A helical minibinder on the surface of an SRCR domain

The surface covered by the binder consisted mostly of loops, with a short stretch of strand, and presented acidic, small polar and aromatic side chains. It belonged to a metazoan SRCR domain-containing protein. The 70-residue binder met it with an N-terminal loop and two helices. All structures and binding effects described here were computed, and none was measured experimentally.

Target sequence: MLELLGSTPPACYDGSIRLVGGTNSMEGRVEVCSSGAWGTVCDDSWDSTDAGVVCRQLGYGSGTAFGSAYFGQGNGSIVLDDVQCVGSESYLTNCTHTTNHNCGHSEDAGVRCALCTTGSIRLVGGSHDWEGRVE

Starting binder: QFPFGPGPEGRRQRANAREALRRKIQKLRQLRRELRNAKPSDRAKRARLIRLIRKKIRMIRQIIRMLRAQ

Here is the predicted structure of the unmutated complex.
Amino acid sequence: MLELLGSTPPACYDGSIRLVGGTNSMEGRVEVCSSGAWGTVCDDSWDSTDAGVVCRQLGYGSGTAFGSAYFGQGNGSIVLDDVQCVGSESYLTNCTHTTNHNCGHSEDAGVRCALCTTGSIRLVGGSHDWEGRVE
Amino acid sequence: QFPFGPGPEGRRQRANAREALRRKIQKLRQLRRELRNAKPSDRAKRARLIRLIRKKIRMIRQIIRMLRAQ
Repeated sequence: MLELLGSTPPACYDGSIRLVGGTNSMEGRVEVCSSGAWGTVCDDSWDSTDAGVVCRQLGYGSGTAFGSAYFGQGNGSIVLDDVQCVGSESYLTNCTHTTNHNCGHSEDAGVRCALCTTGSIRLVGGSHDWEGRVE
Repeated sequence: QFPFGPGPEGRRQRANAREALRRKIQKLRQLRRELRNAKPSDRAKRARLIRLIRKKIRMIRQIIRMLRAQ
């Protein structure tokens, strides 16, 4: 959650990602910050390699790709299409893609992430209802 | 395979899938037109279009299978 320091809420930082519309924080429609606003990703060429980059960028492990707005349609710009990650990228925006698309929000891409199995620790606590636990 | 949810959520997911299907069929037609109009000498563009067409057909088939299973 973004902290506000005496000003209007900041939009977002370019290249940041978030997951929206899932049943928990590890799944949802992928949204990417572009030009200070959240946009979506078209599901053309969207696969598990791409989902893995998203999930690892968020601090999780592997990911399963979803299409056809399974997690609901977004309402911002569709900012990425034909994403073709190779798997080693640290950021989704570093993957090959195009911005010249003819997509609609019924084609918004999503992911379901799994926890990282190597060296992962679930954390407990926080100032809000967020949960992380050592187990 | 991603089962559609129950109740109202499932209805929205199916509606989204039907709209996605319609759009992908429209795009497939557009890609086929682009391939017909591409110069034979532009091998990179033609190869890209063929790959995109194949991917689009696979996505269309997957959506149809999901809709028929529900």

Each mutant was made from, and compared with, the parent sequence, meaning the best design up to that point. All changes were in the binder, and target residues are identified as such.

1. R11E+A20S+K56Q was predicted to improve binding. In the first helix, A20 had rested against target S68 and S106, with a backbone hydrogen bond to the latter; serine gave up S106 and hydrogen-bonded to S68. In the second helix, Q56 replaced a salt bridge to target D44 with a hydrogen bond. Position 11 had no steady contact in either form. Binder K27 gained salt bridges to target D81 and D82 and packing against D44. No single change could be credited, and all three entered the parent sequence.

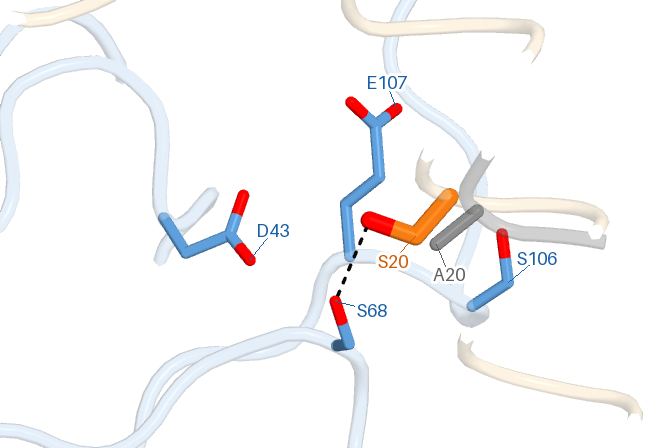
A20S beside target D43, S68, S106 and E107, with the old side chain in gray, the new one in orange and target residues in blue. Here and below, any dashes link polar atoms that lie close in one sampled model; the description keeps to bonds found in a majority of the models.

2. N16E had a strongly negative predicted effect. The asparagine, in the first helix, had hydrogen-bonded to target Q73 and the backbone of A69. Glutamate kept only Q73, and binder P3 and Q13 lost contacts with target Y70. An amide can donate a hydrogen bond to a backbone carbonyl whereas a carboxylate cannot, which probably accounted for part of the loss.

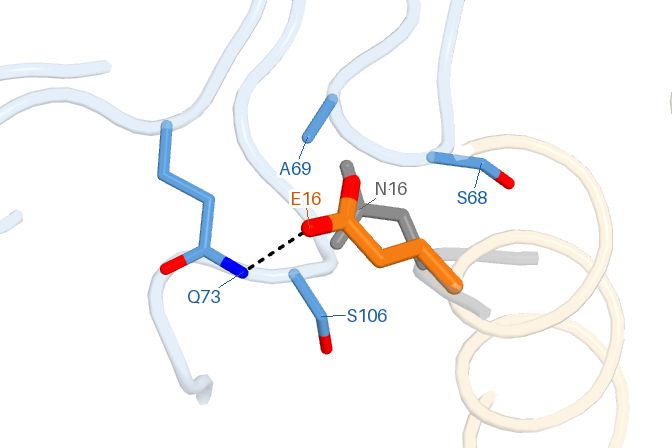
N16E with target S68, A69, Q73 and S106.

3. F2I+N16G+A17V underperformed badly in silico. In the loop, F2 had lain across target T64, F66 and Y70, but isoleucine reached only Y70. Glycine lost the hydrogen bonds of N16, while position 17 still only grazed target S68. Binder P3 and Q13 also let go of target Y70. Losses at both positions 2 and 16 were plausible causes.

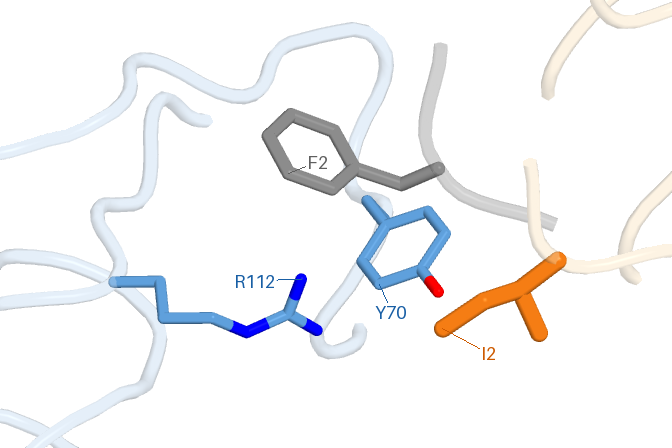
F2I near target Y70 and R112, with the old binder laid onto the new pose.

4. Q30V+L52M+Q56P left predicted binding about the same. L52 had packed against target D82 and Q84, Q56 had bonded to target D44, and Q30 had brushed target N102; none of the replacements held a steady contact. New contacts, including binder F4 on target Y70 and a salt bridge from binder K27 to target E107, may have compensated. The parent sequence was retained.

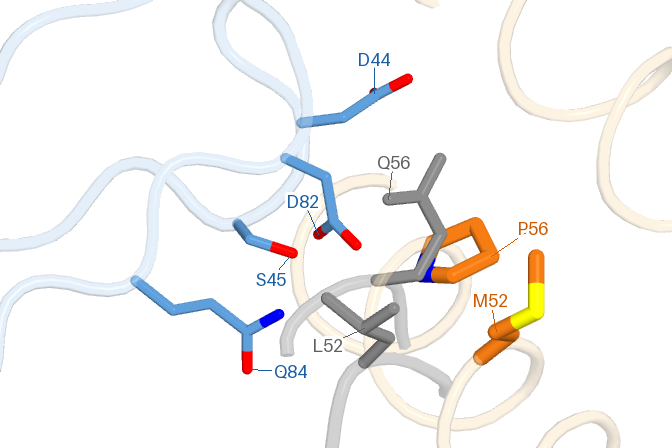
L52M and Q56P with target D44, S45, D82 and Q84.

5. For I63L, the predicted effect was neutral. Either isomer at this second-helix position only skimmed target S68, so rearranging the branch apparently mattered little. The change was not kept.

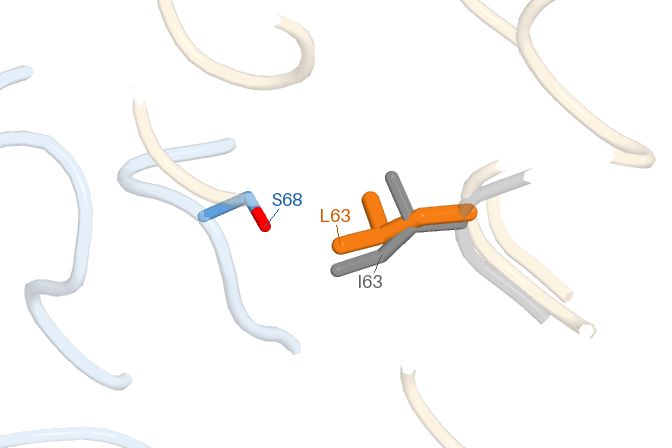
I63L beside target S68.

6. Q13F+R23W was predicted to weaken binding greatly. Both first-helix positions still packed against the target, but Q13's hydrogen bond to the backbone of target Y70 disappeared, as did R23's to the backbone of target N102. Binder P3 and N16 lost hydrogen bonds too. Aromatic bulk seemed a poor substitute for these directional interactions, although the two changes were not separated.

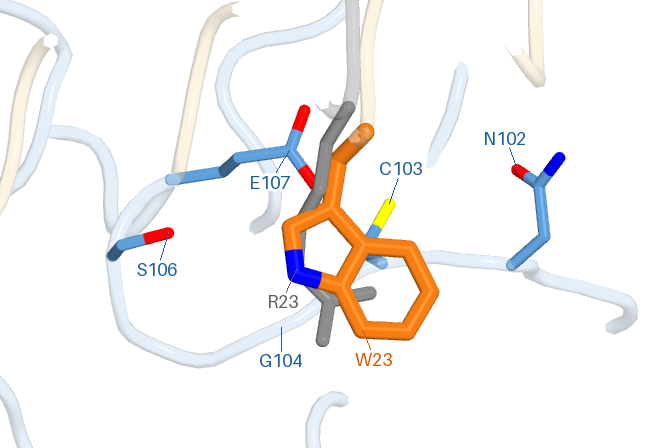
R23W with target N102, C103, G104, S106 and E107.

7. F2Y outperformed the parent sequence in silico and was carried forward. The ring left target T64 but stayed against F66 and Y70, and the residue gained a hydrogen bond to the backbone of target G67. Tyrosine differs from phenylalanine only by a hydroxyl, so this polar anchor beside the aromatic packing was the likely benefit.

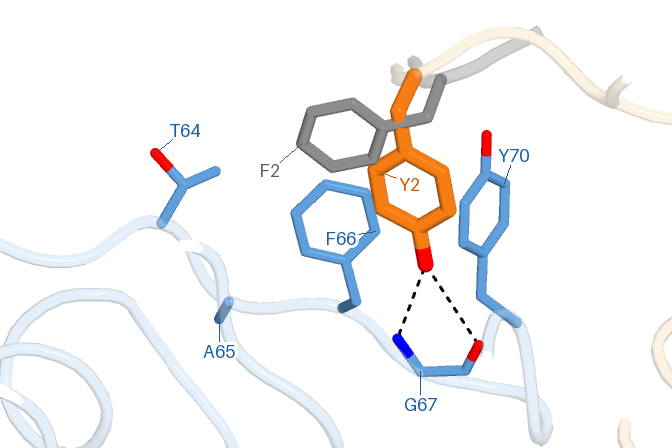
F2Y with target T64, F66, G67 and Y70.

8. K55M was predicted to impair binding severely. The lysine, in the second helix, had packed against target S45 and formed a salt bridge with D47. Neutral methionine lay against target A65 instead, and binder K27, L52 and Q56 lost contacts as well. The charge pair had probably helped to position the helix.

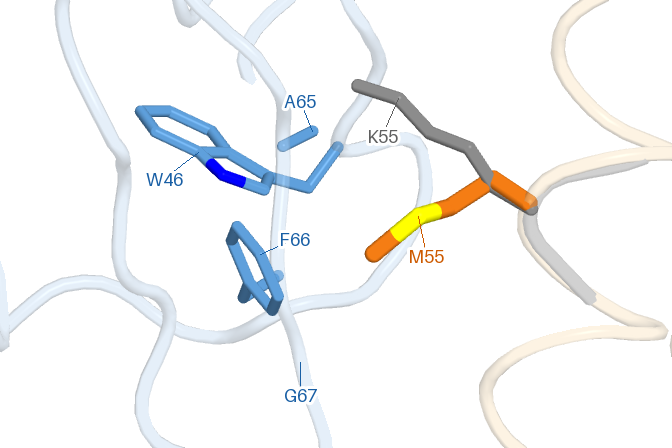
K55M near target W46, A65, F66 and G67, with the old binder superimposed on the new pose.

9. The predicted effect of Y2F+K55M was strongly negative. The binder adopted a different pose, in which F2 had no steady contact and M55 sat against target W46, A65 and F66. This hydrophobic packing apparently could not replace the salt bridge to target D47 and the hold of binder Y2.

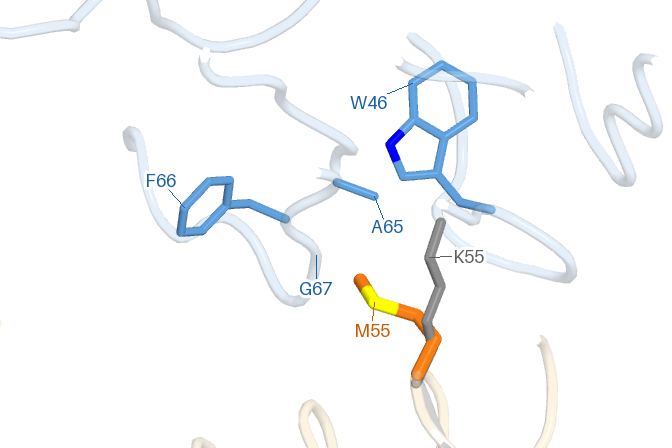
K55M with target W46, A65, F66 and G67, the old binder overlaid on the new pose.

10. Y2F+E19R underperformed by a wide margin in silico. Phenylalanine kept target F66 but lost Y70 and the bond to G67. E19, in the first helix, had packed against target S106, whereas arginine scarcely reached it or target Q73. Removing the tyrosine hydroxyl probably contributed, and the share owed to E19R remained unknown.

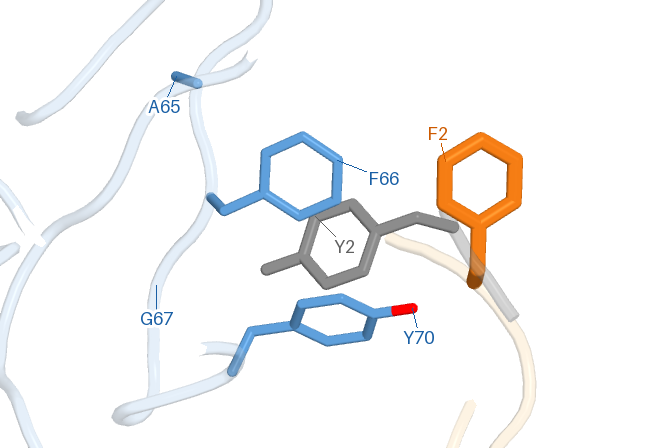
Y2F with target A65, F66, G67 and Y70.

11. Y2G+R23K+I63R was predicted to weaken binding sharply. Glycine abolished the contacts at position 2. K23 formed a salt bridge with target E107 but lacked arginine's bond to the backbone of target N102, and binder N16 lost target A69. R63 gained a salt bridge to target D43 and a hydrogen bond to S68, yet the new interactions evidently did not offset the losses.

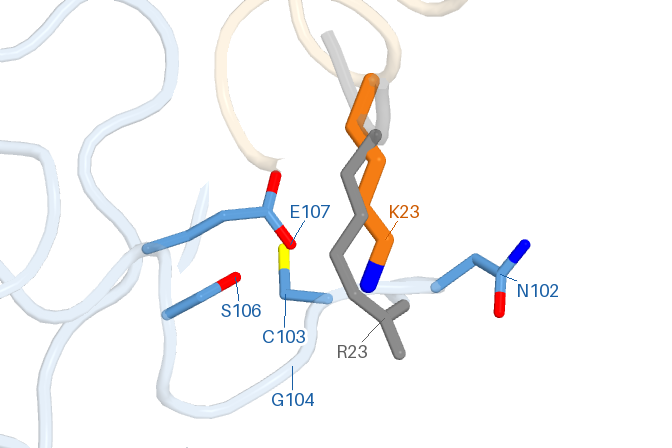
R23K with target N102, G104, S106 and E107.

12. G5L+I25P was predicted to strengthen binding, and both changes joined the parent sequence. The loop glycine had made no steady contact, and leucine only grazed target Y70. Position 25 had no steady contact before or after. Elsewhere, binder R48 gained hydrogen bonds to target Q84 and the backbone of D82, while binder M59 left target D44. Proline tends to distort helices and may have adjusted the fit, but the changed residues' own contacts did not explain the gain.

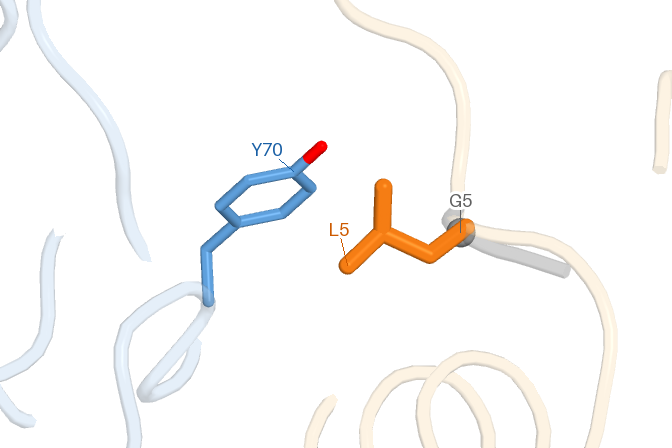
G5L beside target Y70.

13. Y2F+R22I+Q56N had a negative predicted effect. F2 lay on target T64 and F66, without Y70 or the G67 bond. The shorter amide at position 56 bonded to target S45 in place of D44, and position 22 remained without a steady partner. The missing hydroxyl was again a likely contributor.

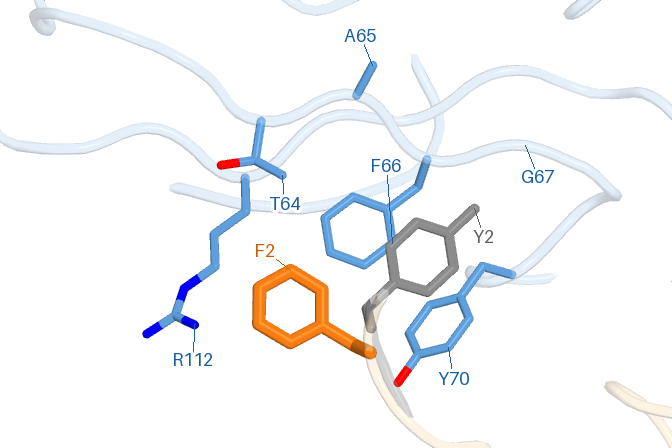
Y2F among target T64, F66, G67, Y70 and R112.

14. Q13L+R23E was predicted to impair binding. In an altered pose, leucine packed against target Y70 and F71 without glutamine's bond to the backbone. R23 had engaged target N102, G104 and E107, whereas glutamate bonded to target S106. Reversing the charge beside an acidic partner was plausibly unfavorable, though this was not tested alone.

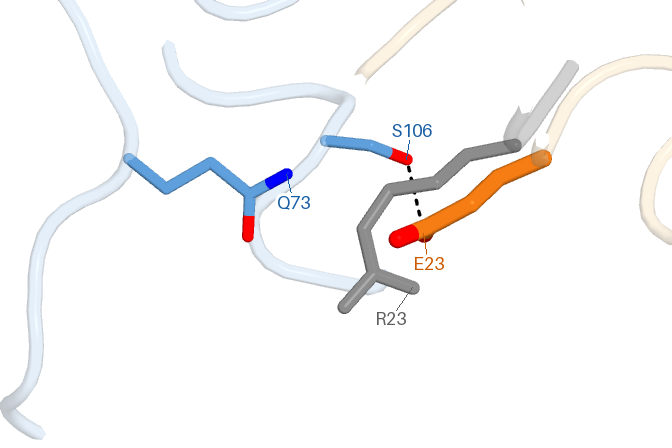
R23E near target Q73 and S106, with the old binder laid onto the new pose.

15. A17V underperformed in silico. Alanine had hardly touched target S68, and valine packed against it, so the contacts alone did not explain the loss. A β-branched side chain may have crowded this spot or suited the first helix less well.

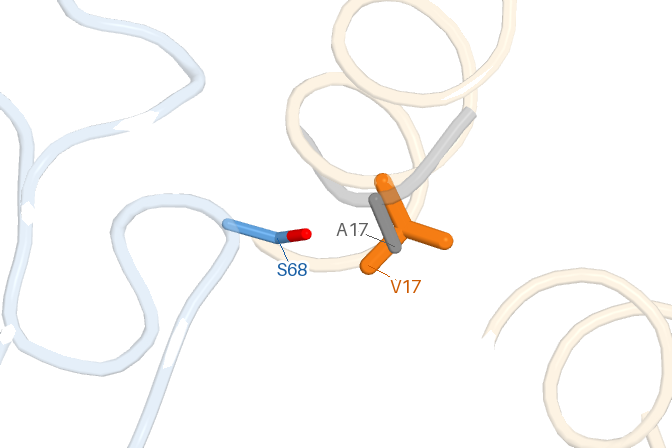
A17V beside target S68.

16. For Y2F+S20V+M59R, the predicted effect was strongly negative. F2 and V20 packed against the target but lost the hydrogen bonds to its G67 and S68, respectively. R59 exchanged methionine's packing on target D43 and W46 for a bond to the W46 backbone, and binder N16 lost target A69. Removing both hydroxyls may have mattered, but the cost could not be apportioned.

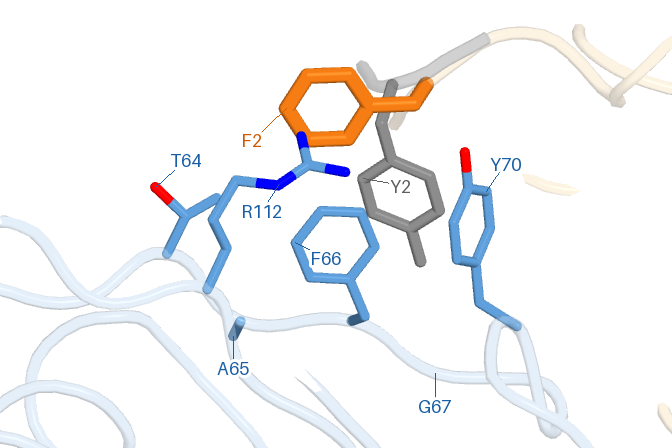
Y2F with target T64, A65, F66, G67 and Y70.

17. Y2F+K55F was predicted to weaken binding. F2 retained the aromatic packing but not the bond to target G67. F55 lay against target S45 and W46 with no salt bridge to D47, and binder R48 lost contacts with target D82, Q84 and T96. As with methionine, nonpolar packing at position 55 seemed not to make up for the lost polar interactions.

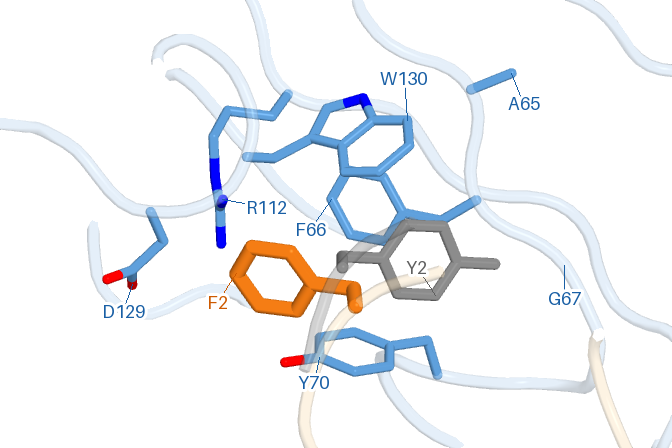
Y2F with target residues including F66, G67, Y70 and W130.

18. Y2V+R23E+Q56K underperformed severely in silico. Valine touched target F66 and Y70 without bonding to G67. E23 bonded to target S106 but put a negative charge near target E107, formerly arginine's partner, which probably caused repulsion. K56 recovered its salt bridge to target D44, while binder K27 lost contacts with target D44 and D82. This mirrored the first mutant and suggested competition between the two lysines.

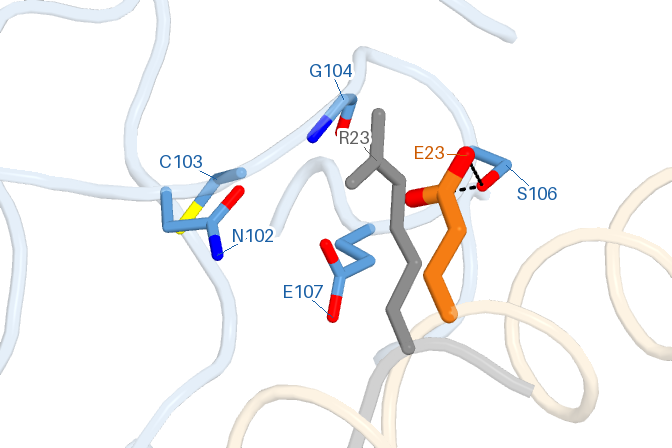
R23E with target N102, C103, G104, S106 and E107.

The best design was mutant 12, which carried F2Y+G5L+R11E+A20S+I25P+K56Q and far outperformed the starting binder in silico. Its interface was predicted with confidence.

Final binder: QYPFLPGPEGERQRANARESLRRKPQKLRQLRRELRNAKPSDRAKRARLIRLIRKQIRMIRQIIRMLRAQ

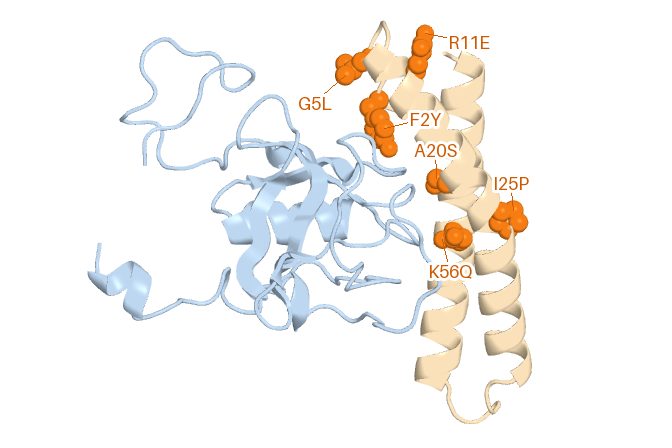
The final complex, with the target in pale blue, the binder in pale orange and side chains that differ from the start as orange spheres.

The predictions favored a binder that combined packing with hydrogen bonds along the target stretch from F66 to Q73. Tyrosine suited position 2, and asparagine position 16, each supported by a single-change comparison. Binder P3, Q13 and S20 added hydrogen bonds to this stretch, and small alanine was preferred to valine at 17.

Across the acidic loops, the favored design presented positive charges: R23 to target E107, K24 to target D43, D44 and E107, K27 to target D81 and D82, and K55 to target D47. Of these, only K55 was changed alone, and K24 and K27 were never varied. Binder R48, L52, Q56 and M59 completed the second helix's contacts, although positions 52 and 56 tolerated replacement in one mutant. The predictions argued against acidic side chains at 16 and probably 23, against nonpolar ones at 55, and generally against trading a hydrogen bond to the target backbone for hydrophobic bulk.